# Design review: a minibinder for an actinomycete DUF4440 protein

The starting design is a helical minibinder of 94 residues, aimed at a DUF4440 domain-containing protein from Actinomycetes.

Target sequence: MLACDESFFGALLAADHDALGSILTHDFLIVDVMSGQVTGRDDLLAAVRSGELLFSEVAQYAGERSVRCRDRAAVVIGRTRMTMRFQGREATASSRYTHVYTRDGGRWRLMSAQRTPIAP

Starting design: SRLDEALAEAAADPDLRPVYDQFMSFARNAREFINSALRRHGRRERVRSAEEVLRFDGRLLPDPEDARLFRIGHSFLFSAAYANLRSAVRRKRQ

The predicted pose of the binder on its target:
């Protein structure tokens, strides 16, 4: 399960929309860090495929990660530092995140994500 | 406003100038994107300040593609810069 969470961030860093699509559930939703707006699976995948969403840095903090599992559900709370590039501009943000995974067909898939900004 | 106070403090302090400049650059870019998108579709409302950008609901943009670009790109950059500004100002106050 932690390997799936690492693969999610790895797919973002690599801009690998196929790998990302294999990790997300069909009904995946992510809540934007500042606006609170919701982005669905297909919109996220399209942004990665088009090059609109690019990350030049994705740092994960294994010592600040917690995992709670209940049968077919798992919740990961962790910390990231991510640098995003968009239209020739770049910004770095530190976040605490919650990822909710479901187990489907023996595989863990990411169903929901939300981030809260934190101090660097 | 509290944003205006933070901006004034950051503008006056050389140590905070880089975070101030980044925030103002991204705020201006987001404002221009919003207003251009509204203008292209005959809408009269405009955002005029960084505070209005912070409160802007991207779902109000008439074109779904513009809403997506705001949500995924402009909002991320502006929000990251804002969080960094707030963090830097708080650290100087300590």
């Amino acid at each position: 399960m932690l390997a799936c969470d690492e693969s999610f961030f790895g797919a973002l860093l690599a801009a690998d929309h196929d790998a990302l699509g294999s990790i997300l559930t069909h009904d995946f939703l992510i809540v934007d860090v500042m606006s609170g707006q919701v982005t669905g699976r297909d919109d996220l995948l399209a942004a990665v495929r088009s090059g609109e969403l690019l990350f030049s840095e994705v740092a994960q903090y294994a010592g600040e990660r917690s995992v709670r599992c209940r049968d077919r559900a798992a919740v990961v709370i962790g910390r990231t530092r991510m640098t995003m590039r968009f239209q020739g501009r770049e910004a770095t943000a530190s976040s605490r995140y919650t990822h909710v995974y479901t187990r489907d067909g023996g595989r863990w898939r990411l169903m929901s994500a939300q981030r809260t900004p934190i101090a660097p | 406003s509290r944003l205006d106070e933070a901006l004034a403090e950051a503008a006056a302090d050389p140590d905070l100038r880089p975070v101030y400049d980044q925030f103002m650059s991204f705020a201006r870019n987001a404002r221009e994107f919003i207003n251009s998108a509204l203008r292209r579709h005959g809408r009269r409302e405009r955002v005029r300040s960084a505070e209005e950008v912070l409160r802007f609901d991207g779902r109000l943009l008439p074109d779904p593609e513009d809403a997506r670009l705001f949500r995924i790109g402009h909002s991320f950059l502006f929000s990251a810069a804002y969080a960094n500004l707030r963090s830097a100002v708080r650290r100087k106050r300590q």

The binder's helix 4 supplies most of the interface. Its Arg68 and Arg71 form salt bridges with target Glu52 and Asp43, while Leu69, Phe76 and Leu77 cover a greasy patch around target Met84 and Phe86. From helix 2, Phe26 and Asn29 meet target Arg89.

All structures and binding outcomes here are computed predictions, with nothing measured.

## Alanine 80 to isoleucine

This helix 4 replacement is predicted to be strongly beneficial and becomes the running best. Ala80 only grazes the target strand from Ala91 to Ala93, whereas isoleucine rests against target Met84, Ala91 and Ala93. The larger hydrophobic group probably fills space that alanine leaves empty.

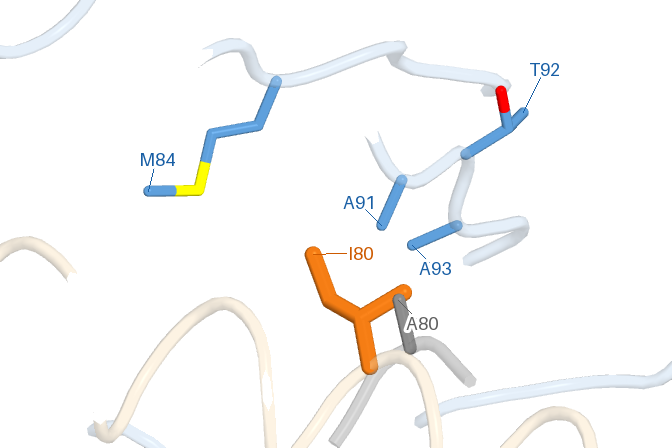
Alanine 80 to isoleucine near target Met84, Ala91 and Ala93, with the old side chain gray, the new one orange and target residues blue. Here and below, any dashes link polar atoms that lie close in one sampled model; the description keeps to bonds found in a majority of the models.

## Isoleucine 72 to threonine, arginine 91 to serine

The pair comes out ahead in the prediction and is carried forward. Both sit on helix 4. Thr72 keeps isoleucine's contact with target Ala47 and adds Asp43, a partly polar setting that may suit a hydroxyl. Ser91 gives up a marginal contact with target Ala119 and Pro120. This variant cannot apportion the credit.

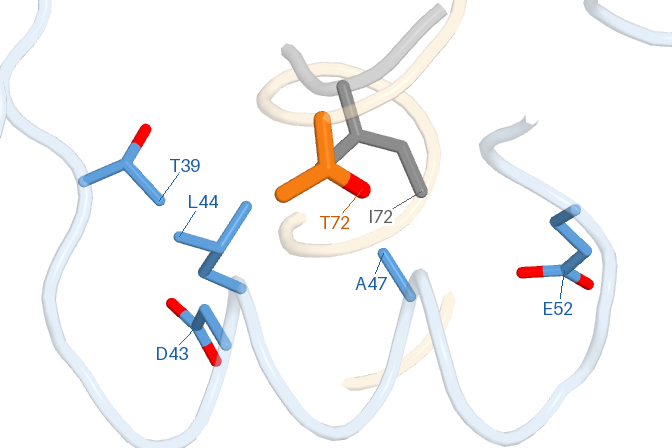
Isoleucine 72 to threonine beside target Asp43 and Ala47.

## Leucine 69 to valine, leucine 77 to valine

The predicted effect is strongly negative. Val69 loses target Phe86, while Val77 keeps Phe86 but loses target Met84, Arg89 and Ala91, and the binder shifts. Valine is probably too short at one or both of these helix 4 positions.

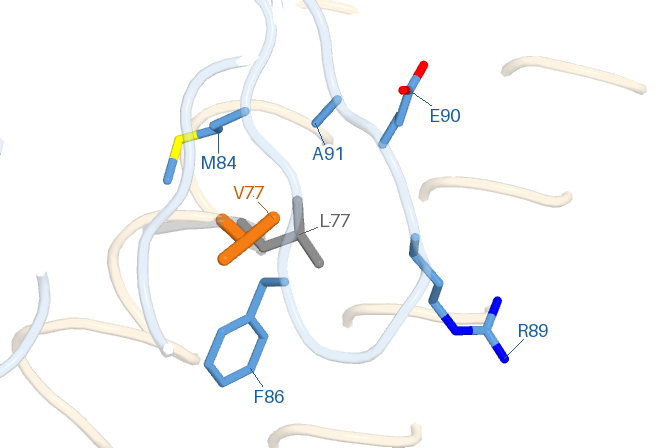
Leucine 77 to valine near target Met84, Phe86 and Arg89.

## Threonine 72 to isoleucine, isoleucine 80 to alanine

This variant is predicted to bind much worse. Ile72 trades target Asp43 for Thr39 and Leu53, and Ala80 loses target Met84 and scarcely reaches Ala91 and Ala93. The result fits the earlier gain at position 80, though either reversal could contribute.

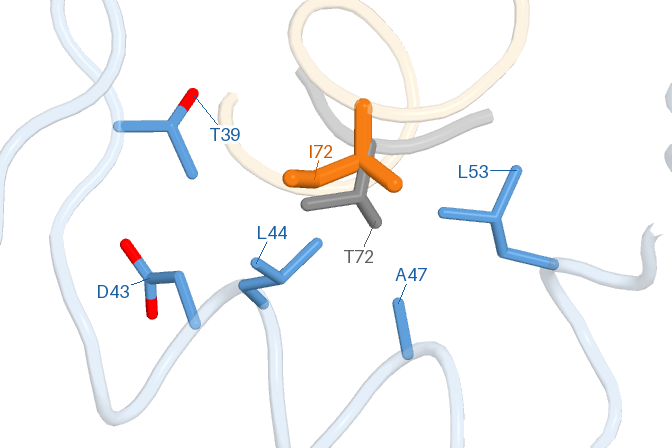
Threonine 72 to isoleucine among target Thr39, Asp43, Ala47 and Leu53.

## Threonine 72 to isoleucine, leucine 77 to glycine

Together these fall far behind in the prediction. Ile72 adds target Phe86 to its contacts, but Gly77 retains none of leucine's hold on target Met84, Phe86, Arg89 and Ala91. Glycine may both leave a cavity and loosen the helix.

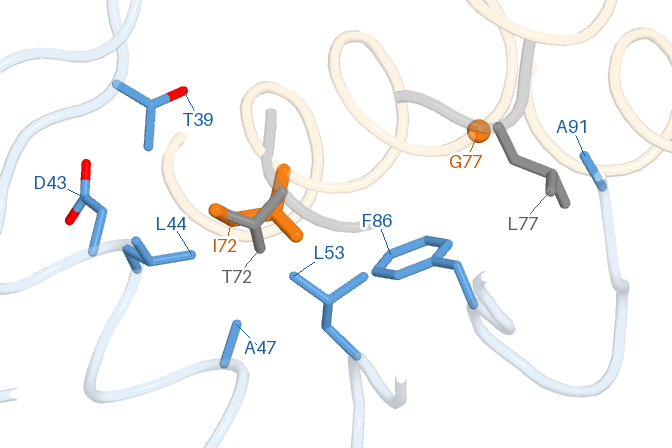
Threonine 72 to isoleucine and leucine 77 to glycine, with target Asp43, Ala47 and Phe86.

## Asparagine 29 to leucine, arginine 68 to tryptophan

These replacements are predicted to be highly deleterious, and the binder can no longer be placed reliably. In the running best, Asn29 lies against target Arg89, and Arg68 touches target Asp43 and Ala46 while pairing with Glu52. Tryptophan cannot supply that charge, which may be part of the cost.

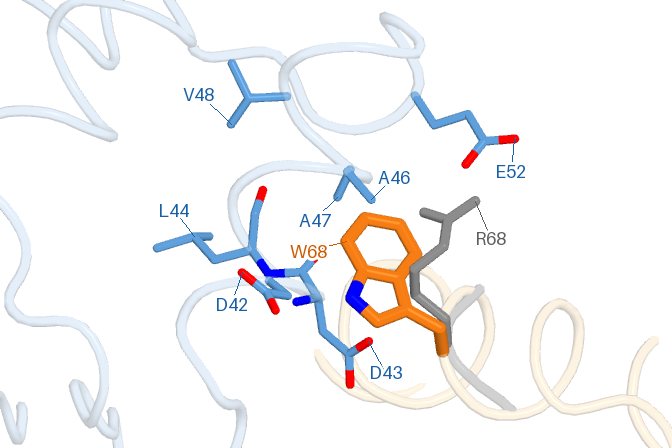
Arginine 68 to tryptophan, laid onto the earlier pose near target Asp43, Ala46 and Glu52.

## Glutamine 22 to arginine, phenylalanine 76 to leucine

The predicted effect is positive, and this variant becomes the running best. On helix 2, Arg22 keeps glutamine's hydrogen bond to the backbone of target Glu90. On helix 4, Leu76 retains target Met84 and adds Leu53, although neighbouring Leu77 loses target Met84 and Ala91. Leucine may fit this hydrophobic spot better than a rigid ring, but neither replacement is tested alone.

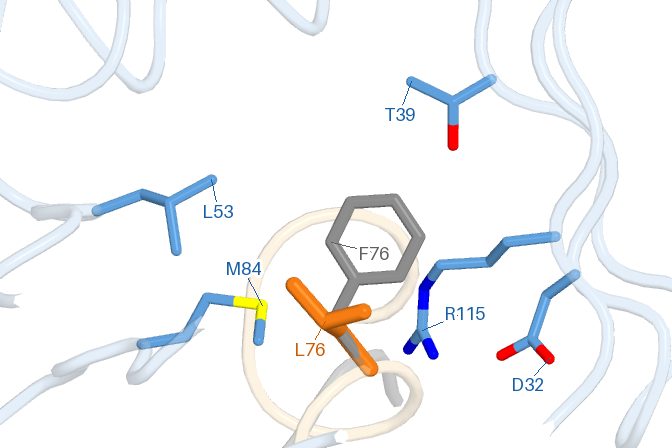
Phenylalanine 76 to leucine near target Leu53 and Met84.

## Leucine 54 to glutamine, leucine 76 to phenylalanine

Predicted binding is much worse. On helix 3, Gln54 loses leucine's contact with target Ser35 and only brushes Met34. Phe76 keeps target Met84 but exchanges Leu53 for the charged Asp32, plausibly a poorer partner for a ring. Either change may be responsible.

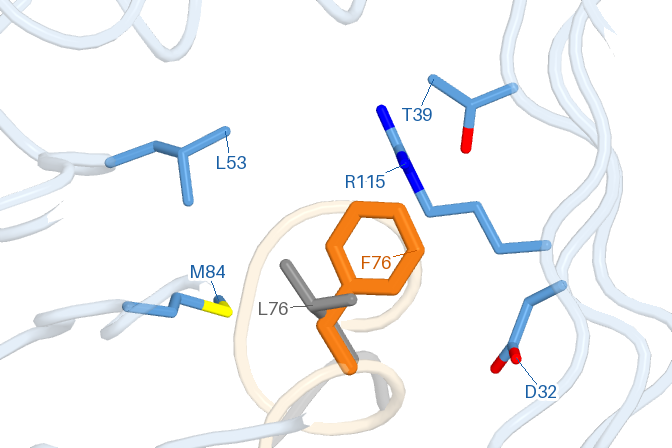
Leucine 76 to phenylalanine near target Asp32, Leu53 and Met84.

## Arginine 68 to phenylalanine, alanine 83 to tyrosine

The variant comes out far behind, with no dependable predicted pose. Phe68 cannot form the salt bridge to target Glu52. Further along helix 4, Ala83 nestles against target Met34 and Pro117, where tyrosine may be too bulky.

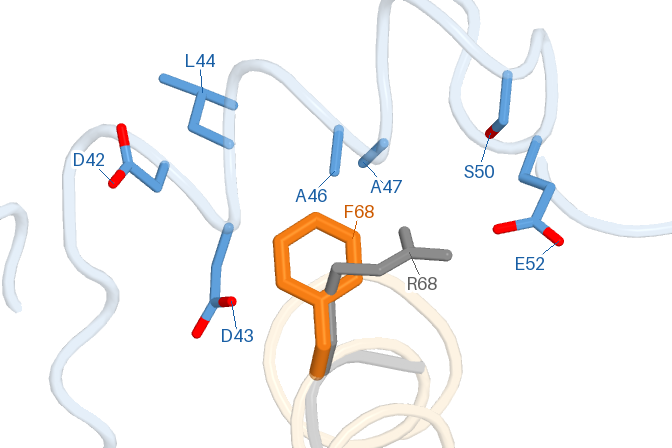
Arginine 68 to phenylalanine, laid onto the earlier pose near target Asp43, Ala46 and Glu52.

## Leucine 76 to glutamate, leucine 77 to phenylalanine

A strongly deleterious effect is predicted, and the binder's placement is uncertain. Glutamate would bring a charge against the nonpolar target Leu53 and Met84. Phenylalanine might also crowd target Phe86 and Arg89, where Leu77 rests.

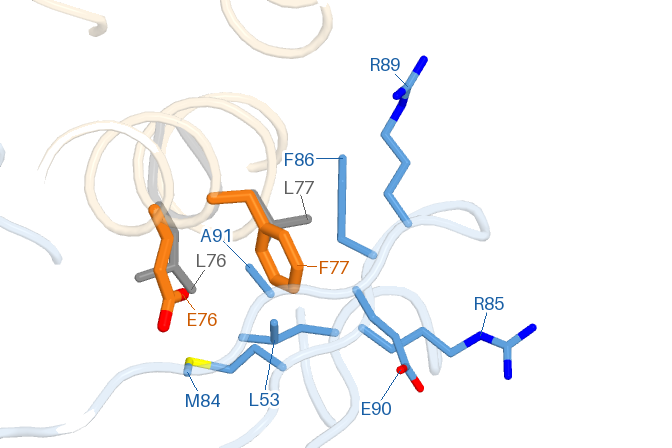
Leucine 76 to glutamate and leucine 77 to phenylalanine, laid onto the earlier pose near target Leu53, Met84 and Phe86.

## Threonine 72 to isoleucine

On its own, this replacement is predicted to bind much worse. Ile72 keeps target Ala47 but loses Asp43, and the binder's hydrogen bonds to target Arg89 (from Asn29) and Gln37 (from the Phe56 backbone) disappear. This isolates a preference for threonine. Since Ile72 does reach Asp43 in another losing variant, threonine's smaller size or polarity may matter more than that contact alone.

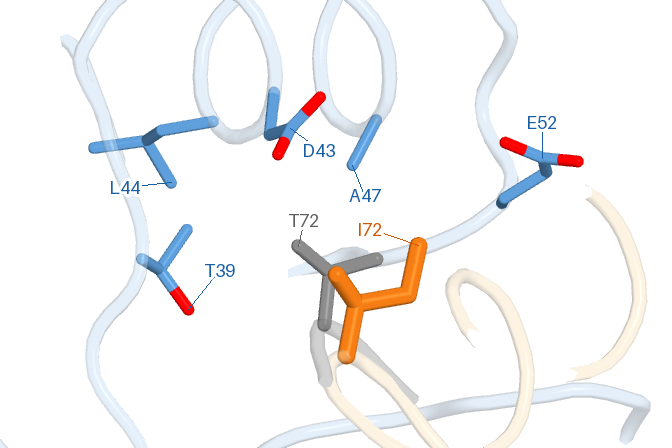
Threonine 72 to isoleucine beside target Asp43 and Ala47.

## Leucine 77 to glycine, serine 79 to glycine

The prediction puts this pair far behind, with the binder docked differently. Leu77's contacts with target Phe86 and Arg89 are gone, as are Ser79's hydrogen bond to target Asp32 and its contact with Met34. Two glycines probably weaken helix 4 as well.

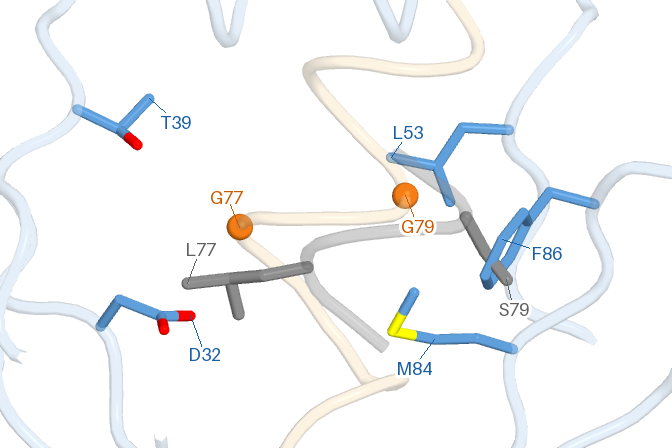
Leucine 77 and serine 79 to glycine, with the old binder laid onto the new pose near target Asp32, Met84 and Phe86.

## Arginine 86 to tryptophan

The predicted effect is negative. Binder Arg86, on helix 4, only skims target Met34, and tryptophan finds no lasting partner. Binder Thr72 and Ala83 lose target Asp43 and Met34, respectively, but the contacts at position 86 do not explain why.

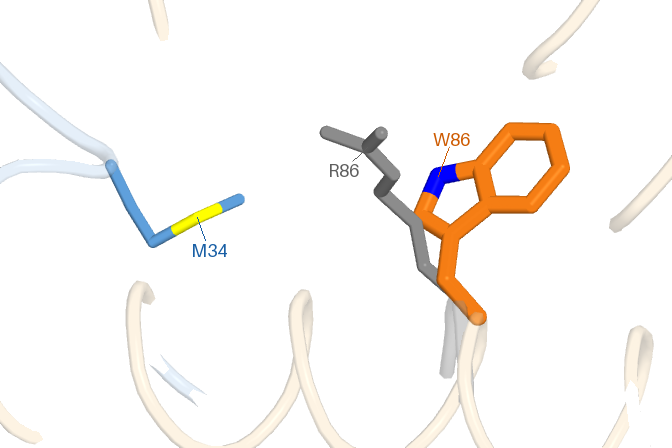
Arginine 86 to tryptophan near target Met34.

## Phenylalanine 56 to asparagine, histidine 74 to threonine

This variant is predicted to be far worse and yields no reliable pose. Phe56, in a loop, hydrogen-bonds to target Gln37 through its backbone, so its ring may matter indirectly by shaping the loop. On helix 4, threonine may be too short to reproduce His74's contact with target Phe86.

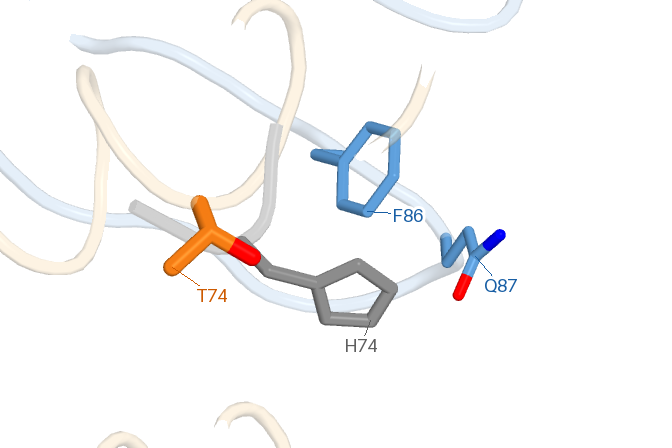
Histidine 74 to threonine, laid onto the earlier pose near target Phe86 and Gln87.

## Glutamate 65 to phenylalanine

The replacement is predicted to be highly deleterious, leaving the pose unresolved. Glu65, on helix 4, sits near target Glu52, so removing its charge might be expected to relieve repulsion. The contacts do not explain the loss.

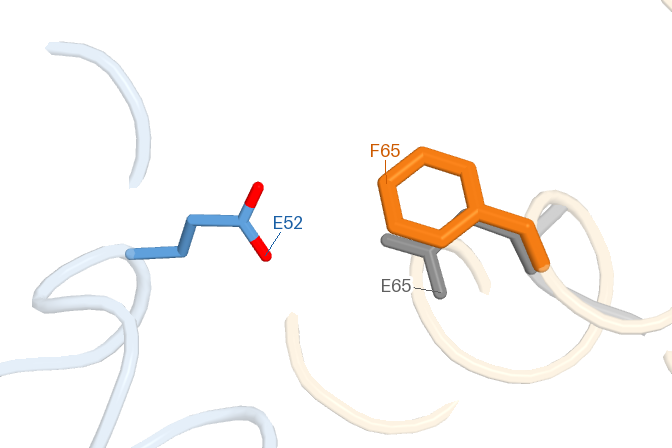
Glutamate 65 to phenylalanine, laid onto the earlier pose near target Glu52.

## Leucine 69 to tyrosine

Tyrosine comes out far behind in the prediction. It keeps target Phe86, adds Glu52 and hydrogen-bonds to Gln87, but binder Thr72 and Leu76 lose target Asp43 and Leu53. The larger ring may gain its contacts by unseating the rest of the helix.

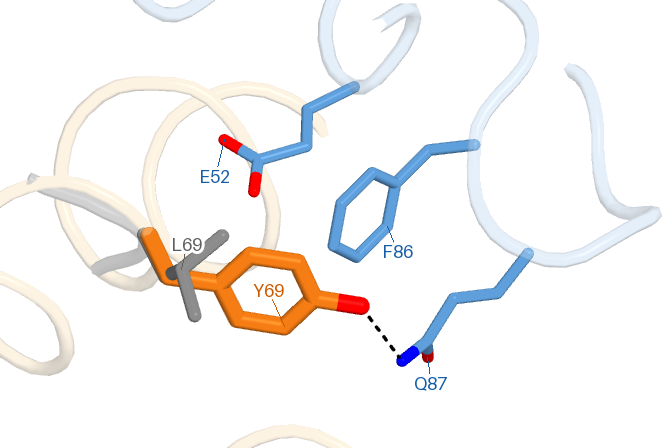
Leucine 69 to tyrosine among target Glu52, Phe86 and Gln87.

## Asparagine 29 to glutamine, arginine 68 to serine

The predicted effect is strongly negative, and the binder moves. Gln29 loses the hydrogen bond to target Arg89 and only grazes Ser35. Ser68 holds none of arginine's contacts, including the salt bridge to target Glu52. Either loss could cause the shift.

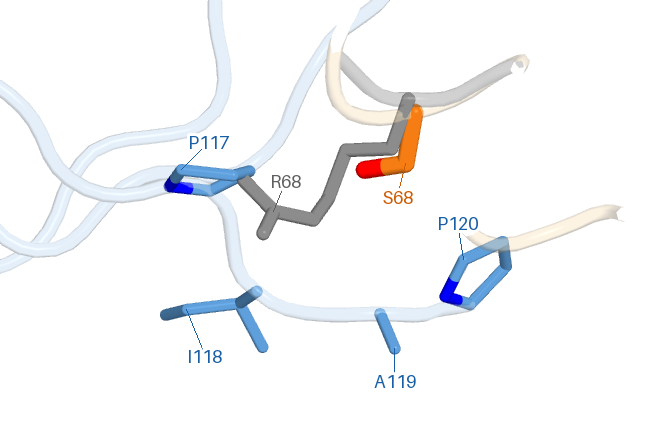
Arginine 68 to serine, with the old binder laid onto the new pose near target Pro117 to Pro120.

## Arginine 22 to asparagine, alanine 83 to isoleucine

This pair is predicted to bind much worse. Asn22 preserves the hydrogen bond to the backbone of target Glu90, and Ile83 adds target Val33 to Met34 and Pro117. However, binder Leu54, Phe56 and Leu76 lose target Ser35, Gln37 and Met84. Bulk at position 83 may pry the surfaces apart, though it is not isolated.

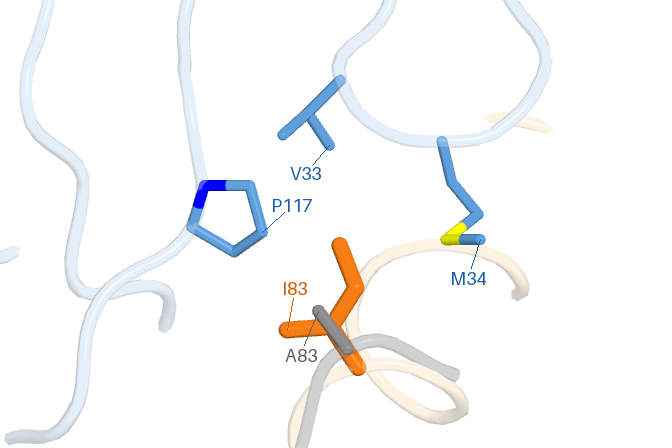
Alanine 83 to isoleucine beside target Val33, Met34 and Pro117.

## The final design

The best design overall carries Arg22, Thr72, Leu76, Ile80 and Ser91. It is predicted to bind much better than the start, with a confidently modelled interface.

Final sequence: SRLDEALAEAAADPDLRPVYDRFMSFARNAREFINSALRRHGRRERVRSAEEVLRFDGRLLPDPEDARLFRTGHSLLFSIAYANLRSAVRSKRQ

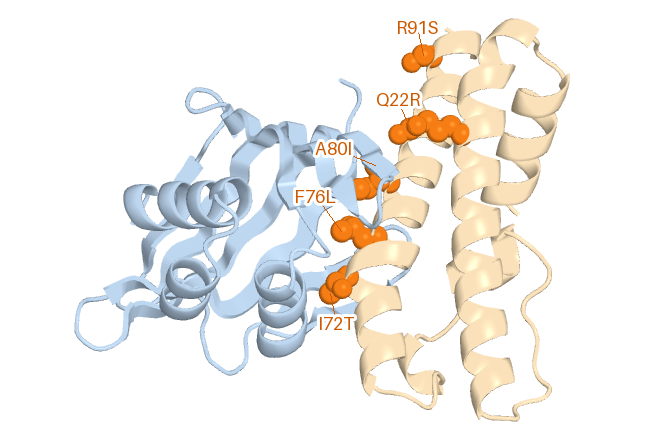
The final complex, with the target pale blue, the binder pale orange and the changed side chains as orange spheres.

## What the target wants

The predictions favor a helix with medium-sized aliphatic side chains on the target's hydrophobic patch: Ile80 against Met84, Ala91 and Ala93, Leu76 against Leu53 and Met84, and Leu69 and Leu77 against Phe86. Around that patch, they favor Thr72 beside target Asp43 and Ala47, Arg68 paired with target Glu52, Asn29 at target Arg89, and a small Ala83 by target Met34. The support is clearest at positions 69, 72 and 80, where single replacements isolate the effect.

They disfavor isoleucine at binder position 72 and the aromatic replacements tried alone at 65, 69 and 86. Paired replacements also caution against shortening Leu77, placing a charge at 76, enlarging Ala83 or removing Arg68. Added local contacts are a poor guide when the rest of the interface loosens.